# Substitutions in an antibody Fv against an AlpA family regulator

The target is an AlpA family phage regulatory protein from Acidithiobacillus.

Target sequence: MDNRLLDVEALAPLLCLAPRTLYNKLCSDPTTLPPRVKVPGTRGPRWRMSDVQDWFEALPLDTRPADLAVPAKRPGRRRKTA

Starting Fv, numbered sequentially along each chain: VH: QVQLVQSGAEVKKPGASVKVSCKASGYTFTDFDISWVRQAPGQGLEWMGVIYTDGDTEYAQKLQGRVTMTTDTSTSTAYMELRSLRSDDTAVYYCARDQGFLLDVWGQGTTVTVSS VL: DIQMTQSPSSLSASVGDRVTITCRASEDVSKELSWYQQKPGKAPKLLIYAASILQTGVPSRFSGSGSGTDFTLTISSLQPEDFATYYCQQSHSTTTFGQGTKLEIK

Co-folded model of the target and the binder:
């Protein structure tokens, strides 16, 4: 497992966020973020890379009705070519 | 309304101990750490330590061995005890709600005077 | 320990002036720097965190900038209620406050 520690400046780009946005989320809604770790002698927020990776793996797929709007019983041409 | 209310002023002699309380209201007490900060008359702010939500503590090296920070989650109250008091411990003692990168809510302060 | 040095230690300014206060860290603290305002007899009040993010309810005339070791707090148009002492705080390694900057209004 990757035990590297991340601060906000390192984590934000991995989440596709500006660091300012990440700080705002820490204050307002930290449940939308990977869980932090407590590091003795360090008070700023820190994350373990492996915990961030686990959090990514737990994200649900964004399945939308429009993405499923193709005919449900479309002729098996797509399935047959698979 | 988020609020931290501290116990009243104390006058102590050198060698005694003081225990200051900090009662939290208006938020989930176990979601935030508590830092303690003191300020001697006419001086700047001095961080004393933090008590984490799990009960772990970190103290400023200068105070290690003389300070104990505790919490009682059933009453949403933090405590700071400073032992073996000296005259240079005379200060206003603050508790503050701590998110690790900011101290967003402060108690009103508790004046502790140590005099012979 | 990371030492935080503020400049100037005190200053006097007039209402409407632009005021700049600096804070220097002895080591790189990234953007883990906050600013507090304290009026006489009162608890400190958080103004800015993460070097530049304004706390809710703080007037927009306050701004912060910097990263690494050099940080500034700016008041763009000084108001009478801004008479106070200002402190920086790093949270990168334990925590340390600057010694304070006393702002007096002429």
């Amino acid at each position: 497992m990757d035990n590297r520690l991340l601060d906000v400046e390192a984590l934000a780009p991995l989440l596709c966020l500006a660091p300012r946005t990440l700080y705002n989320k820490l204050c307002s809604d930290p449940t939308t973020l990977p869980p932090r770790v407590k590091v003795p002698g360090t008070r700023g927020p820190r994350w373990r890379m492996s915990d961030v990776q686990d959090w990514f793996e737990a994200l649900p797929l964004d399945t939308r009705p429009a993405d499923l709007a193709v005919p449900a019983k479309r002729p098996g041409r797509r399935r047959k070519t698979a | 309304q988020v609020q931290l209310v501290q116990s009243g002023a104390e006058v102590k002699k050198p060698g005694a101990s003081v225990k200051v309380s900090c009662k939290a209201s208006g938020y989930t007490f176990t979601d935030f750490d508590i830092s303690w900060v003191r300020q001697a008359p006419g001086q700047g702010l001095e961080w004393m330590g933090v008590i984490y939500t799990d009960g772990d503590t970190e103290y400023a090296q200068k105070l290690q061995g003389r300070v104990t920070m505790t919490t009682d989650t059933s009453t949403s109250t933090a405590y700071m005890e400073l032992r073996s008091l000296r005259s240079d411990d005379t200060a206003v003692y603050y508790c503050a709600r701590d998110q690790g990168f900011l101290l967003d809510v402060w108690g009103q302060g508790t004046t502790v005077t140590v005099s012979s | 320990d990371i030492q935080m040095t503020q400049s100037p230690s005190s200053l006097s300014a007039s209402v409407g002036d632009r005021v700049t206060i600096t804070c220097r860290a002895s080591e790189d603290v990234s953007k883990e720097l906050s600013w507090y305002q304290q009026k006489p007899g009162k608890a400190p009040k958080l103004l800015i965190y993460a070097a530049s993010i304004l706390q809710t309810g703080v007037p927009s005339r306050f701004s912060g900038s910097g990263s690494g070791t050099d940080f500034t707090l700016t008041i763009s148009s000084l108001q009478p209620e801004d008479f106070a002492t200002y402190y920086c705080q790093q949270s990168h390694s334990t925590t340390t406050f600057g010694q304070g900057t006393k702002l007096e209004i002429k």

All structures and binding effects here are computed predictions, not measurements.

## Mutant 1: VL I53Y + VL H92E

Any binding penalty from this pair?

Prediction: Yes, a large one. In the parent sequence, VL I53 rests against target R20 and Y23, and VL H92 hydrogen-bonds to target R46. The mutant cannot be placed reliably, and either substitution could be responsible. Neither is kept.

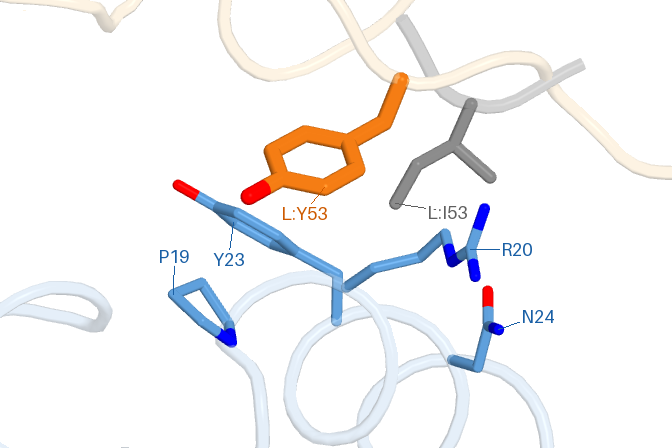
VL I53Y near target R20 and Y23, with the old side chain gray, the new one orange and target residues blue. Dashes in these pictures mark polar contacts in a single prediction; a bond that most other predictions lack is treated as absent in the text.

## Mutant 2: VL E32Y

Relative to the parent sequence, is VL E32Y a tighter or a looser binder?

Prediction: Much looser. VL E32 forms a salt bridge with target R46. Tyrosine removes the charge and adds bulk, which may explain why no dependable binding mode emerges. Glutamate stays.

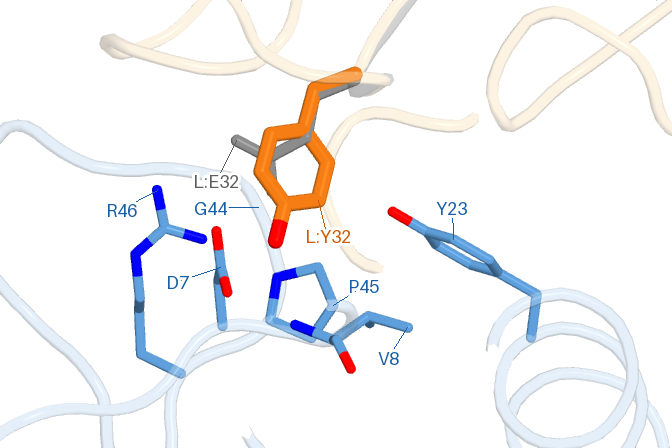
VL E32Y overlaid on the parent pose, near target D7, Y23 and R46.

## Mutant 3: VL E32D

What does VL E32D do to the strength of the complex?

Prediction: Weakens it greatly. Aspartate keeps the charge but is one methylene shorter, suggesting that the bridge to target R46 also needs glutamate's reach. The mutant's geometry is too uncertain to confirm this, and the parent sequence stands.

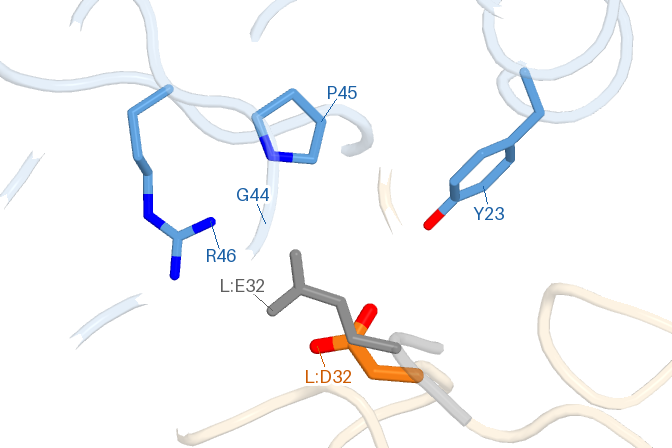
VL E32D beside target Y23, G44, P45 and R46.

## Mutant 4: VH E58L + VL A50Y

Is this pair tolerated without loss of affinity?

Prediction: No, much affinity is lost. Leucine cannot reproduce the hydrogen bond from VH E58 to the target G41 backbone, and tyrosine may crowd the spot where VL A50 meets target Y23. Without a reliable structure, both explanations are inferences. The pair is dropped.

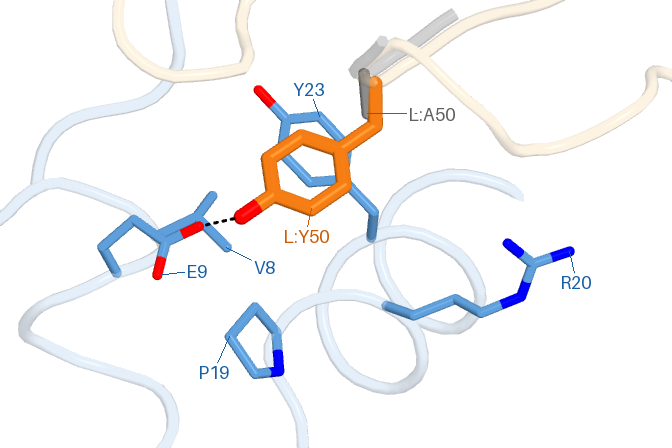
VL A50Y near target P19, R20 and Y23.

## Mutant 5: VH E58T + VH F101D + VL A50F + VL H92Q

Any binding penalty from these substitutions?

Prediction: Yes, a severe one. VH F101 lies on a largely nonpolar patch of target Y23, L26, C27 and P45, where burying an aspartate would probably be costly. Three other contact residues also change and the new arrangement is uncertain, so the cause stays open. None is kept.

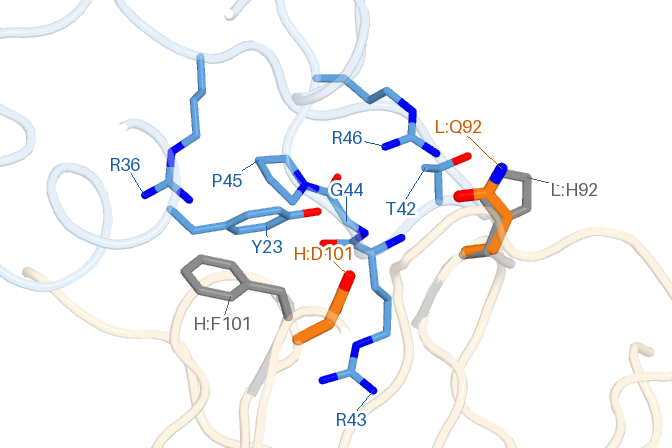
VH F101D + VL H92Q overlaid on the parent pose, near target Y23, P45 and R46.

## Mutant 6: VH Y52S + VH F101Y + VL S30R + VL H92F

Does this mutant bind more tightly or more loosely than the parent sequence?

Prediction: Far more loosely. VH Y52S removes the ring lying against target K38, and VL H92F removes side-chain hydrogen bonding beside target R46. VH F101Y adds a hydroxyl at the nonpolar patch, while VL S30R changes a peripheral residue. No trustworthy complex shows which matters, and all are discarded.

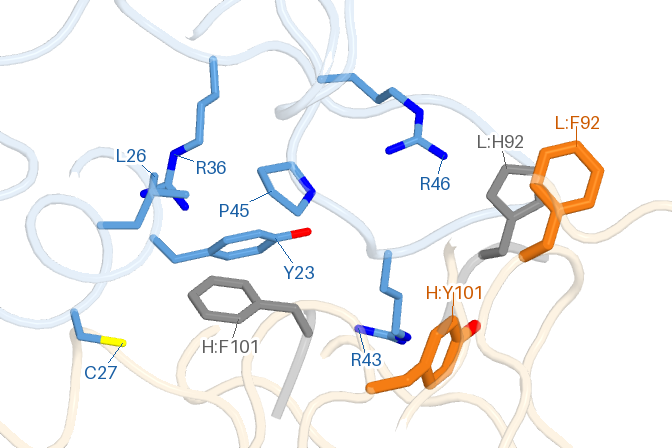
VH F101Y + VL H92F with target Y23, L26, C27, P45 and R46.

## Mutant 7: VL S30Y + VL Y49G + VL S93N + VL T94Q

What do these substitutions do to the strength of the complex?

Prediction: They weaken it. The two VL serines make only glancing contact, but VL Y49 hydrogen-bonds to target N24 and leans on target C27, and VL T94 pairs backbones with target G41. Losing the tyrosine or disturbing that pairing could explain the result, though the mutant's placement is unresolved. The parent sequence stands.

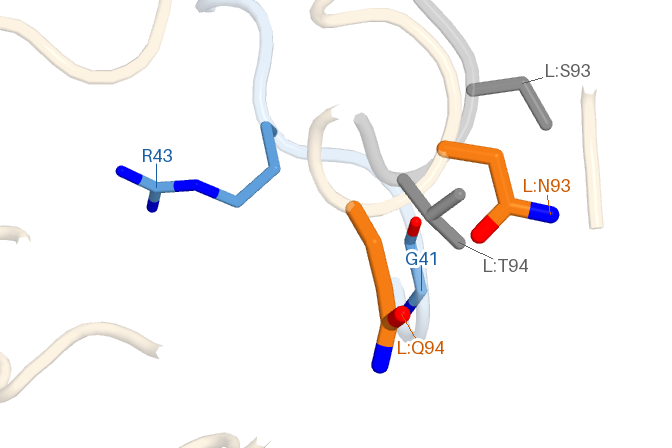
VL S93N + VL T94Q beside target G41 and R43.

## Mutant 8: VH Y52F + VL E32L

Is this pair tolerated without loss of affinity?

Prediction: No, affinity falls sharply. VH Y52F keeps a ring to offer target K38, whereas VL E32L cannot form the salt bridge to target R46. The new contacts are uncertain, but mutants 2 and 3 make VL E32L the likelier cause. Neither is kept.

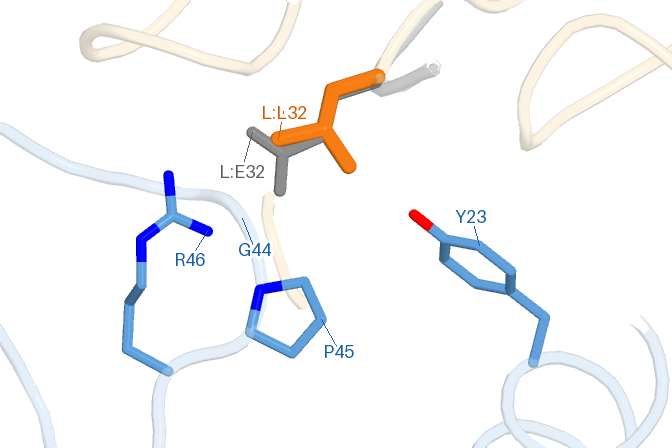
VL E32L overlaid on the parent pose, near target Y23, P45 and R46.

## Mutant 9: VH Y52W + VL S91T

Any binding penalty from this pair?

Prediction: None; it's a bonus. VH W52 maintains the contact with target K38 using a broader ring. VL T91 keeps the backbone hydrogen bond to target G44, adds one to target R43 and nestles against that arginine. Either substitution may improve the fit, and both enter the parent sequence.

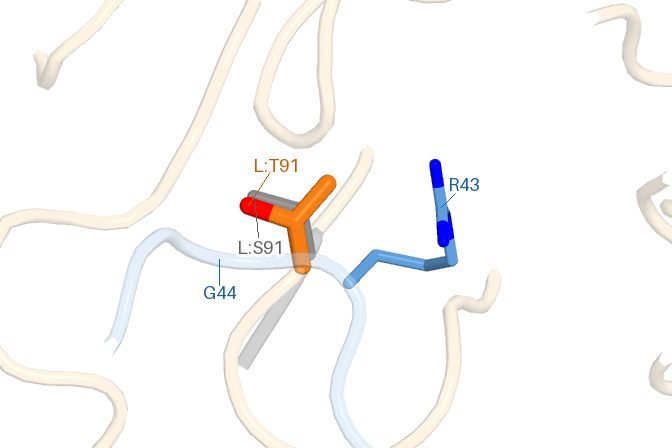
VL S91T beside target R43 and G44.

## Mutant 10: VH L102K

Relative to the parent sequence, is VH L102K a tighter or a looser binder?

Prediction: Much tighter. Leucine and lysine both only graze target C27, and a backbone hydrogen bond between VH Q99 and target R36 disappears. The contacts do not explain the gain. VH L102K is carried forward.

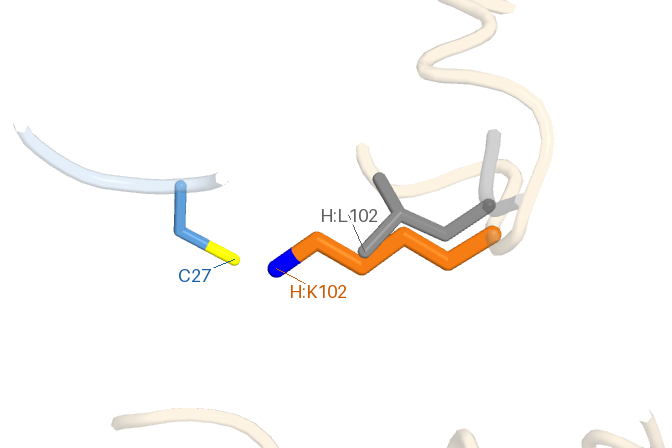
VH L102K near target C27.

## Mutant 11: VH D33E + VL S30R + VL S93T + VL T95P

What do these substitutions do to the strength of the complex?

Prediction: They strengthen it. VH E33 keeps the salt bridge to target R43 and now also lies against it. VL T93 gains a backbone hydrogen bond to that arginine, and VL P95 preserves threonine's contact with it. VL R30 forms a new salt bridge to target D7.

Elsewhere, VH E58 meets target P40 and VH Q99 regains its bond to target R36, while VL T91 loses its packing against target R43. A better fit around that arginine may be the benefit, but no substitution is isolated. All four join the parent sequence.

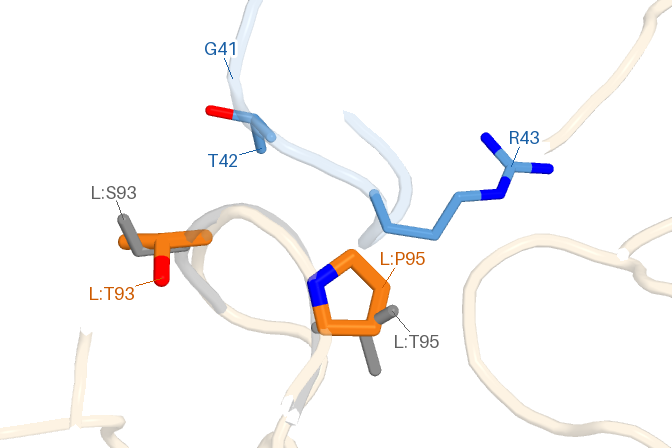
VL S93T + VL T95P beside target G41, T42 and R43.

## Mutant 12: VH W52D + VL R30S + VL T91S + VL T93K

Is this combination tolerated without loss of affinity?

Prediction: No, affinity is lost. VH D52 trades ring packing for a salt bridge with target K38, and VL S30 gives up the bridge to target D7. The backbone bond to target R43 shifts from VL position 93 to VL S91. VH E58 also loses contact with target P40, and VH Q99 its bond to target L26. The new salt bridge apparently cannot offset these losses, and none of the substitutions is kept.

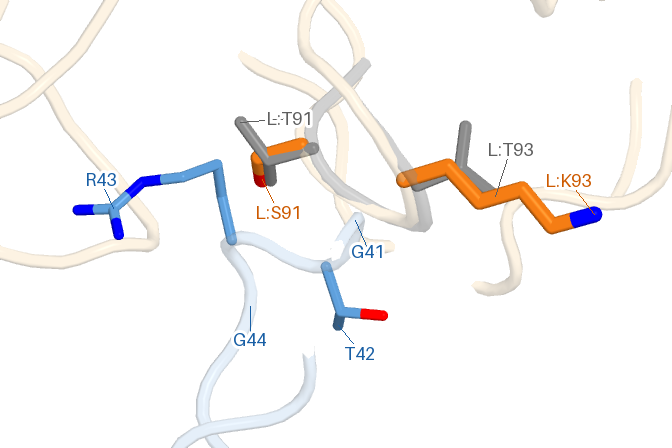
VL T91S + VL T93K along target G41, T42, R43 and G44.

## Mutant 13: VH E58N

Any binding penalty from VH E58N?

Prediction: Yes, a large one. VH E58 touches target P40 and hydrogen-bonds to the target G41 backbone. Asparagine yields no reliable complex. Together with leucine and threonine in mutants 4 and 5, this suggests a need for glutamate's length, charge or both. Glutamate stays.

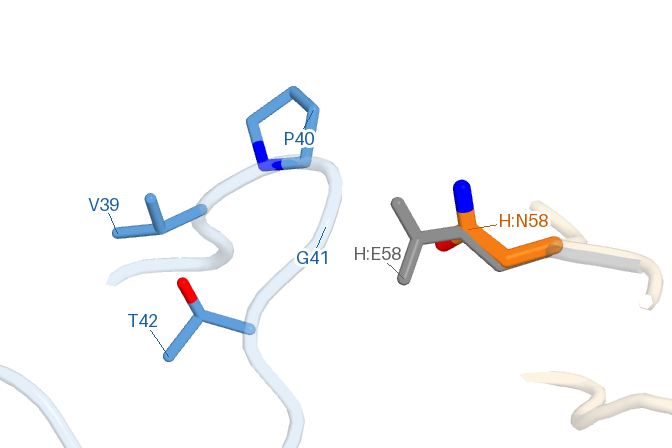
VH E58N overlaid on the parent pose, near target P40 and G41.

## Mutant 14: VH G100I

Is VH G100I a tighter or a looser binder than the parent sequence?

Prediction: Looser. Isoleucine presses against target R36, G44 and P45, which glycine only brushes, and new contacts appear elsewhere with target E9, Y23 and C27. However, VH Q99 loses its hydrogen bonds to target L26 and R36, and VL E32 loses its bridge to target R46. The added bulk seems to shift the interface at the expense of polar contacts. Glycine stays.

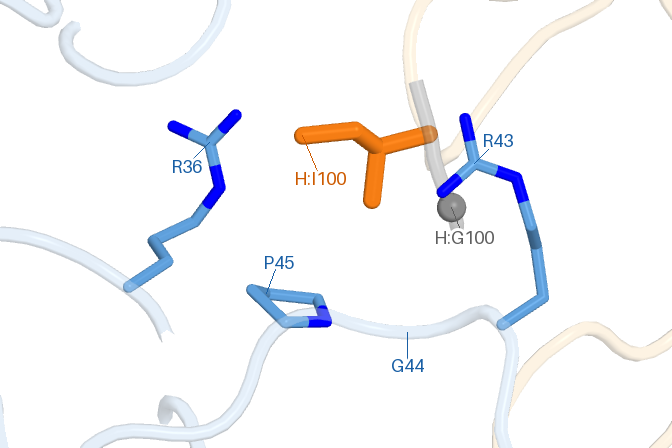
VH G100I with target R36, R43, G44 and P45.

## Mutant 15: VL E32Q + VL T91K

What does this pair do to the strength of the complex?

Prediction: Weakens it greatly. VL E32Q would relieve repulsion from nearby target D7 but sacrifice the salt bridge to target R46. VL T91, whose backbone bonds to target G44, becomes a positive residue beside an arginine-rich loop. Both could hurt, though the binding geometry is undetermined. Neither is kept.

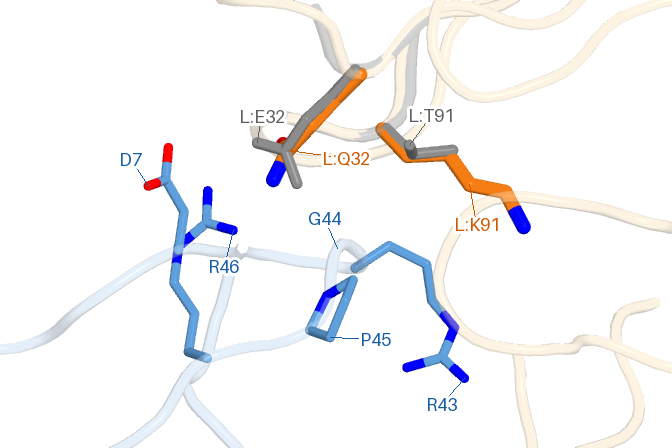
VL E32Q + VL T91K overlaid on the parent pose, near target D7, R43, G44 and R46.

## Mutant 16: VL R30S

Is VL R30S tolerated without loss of affinity?

Prediction: Yes, with affinity about unchanged. Serine loses the salt bridge to target D7 and merely skims target D7 and E9. The bridge therefore seems to add little, and the outcomes of mutants 11 and 12 probably arise from their other substitutions. The parent sequence retains arginine.

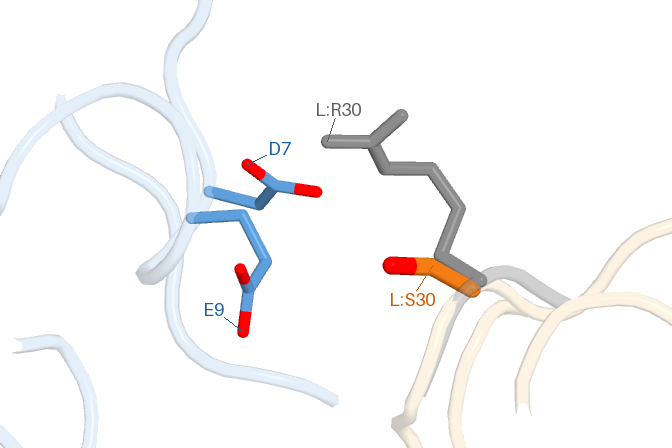
VL R30S near target D7 and E9.

## The resulting design

The best design is mutant 11, predicted to bind far better than the starting Fv. It carries VH D33E + Y52W + L102K and VL S30R + S91T + S93T + T95P.

Final sequence: VH: QVQLVQSGAEVKKPGASVKVSCKASGYTFTDFEISWVRQAPGQGLEWMGVIWTDGDTEYAQKLQGRVTMTTDTSTSTAYMELRSLRSDDTAVYYCARDQGFKLDVWGQGTTVTVSS VL: DIQMTQSPSSLSASVGDRVTITCRASEDVRKELSWYQQKPGKAPKLLIYAASILQTGVPSRFSGSGSGTDFTLTISSLQPEDFATYYCQQTHTTPTFGQGTKLEIK

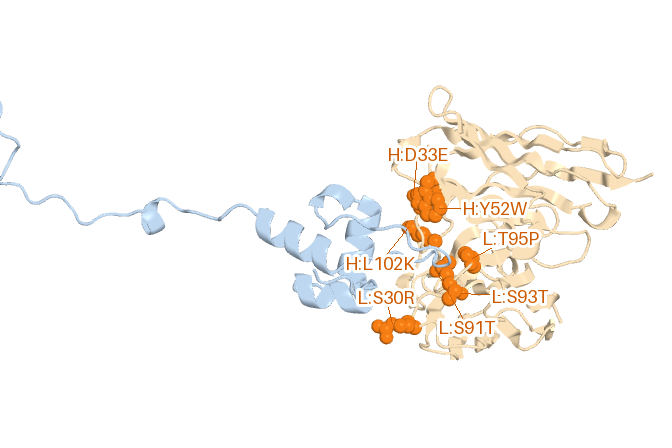
The whole final complex, with the target pale blue, the binder pale orange and side chains that differ from the start as orange spheres.

## What this target wants from a binder

The predictions favor acidic side chains facing the target's basic loop from K38 to R46. VH D54 and D56 pair with target K38 alongside the ring of VH W52, VH E33 and D98 pair with target R43, and VL E32 pairs with target R46. The clearest preferences are for glutamate at VL 32, where even aspartate fares poorly, and at VH 58, which meets target P40 and G41. VL residues 91 to 94 line the same loop with backbone hydrogen bonds.

On the target's helical patch, the favored design offers aromatic VH F101 and VL Y49, small VL A50 and aliphatic VL I53, although none of these is tested alone. Lysine is strongly favored over leucine at VH 102, for reasons the contacts leave unclear, while VL 30 accepts arginine or serine.

The predictions argue against shortening or neutralizing the two key glutamates, and against isoleucine's bulk at VH 100, where extra packing comes at the cost of existing polar contacts.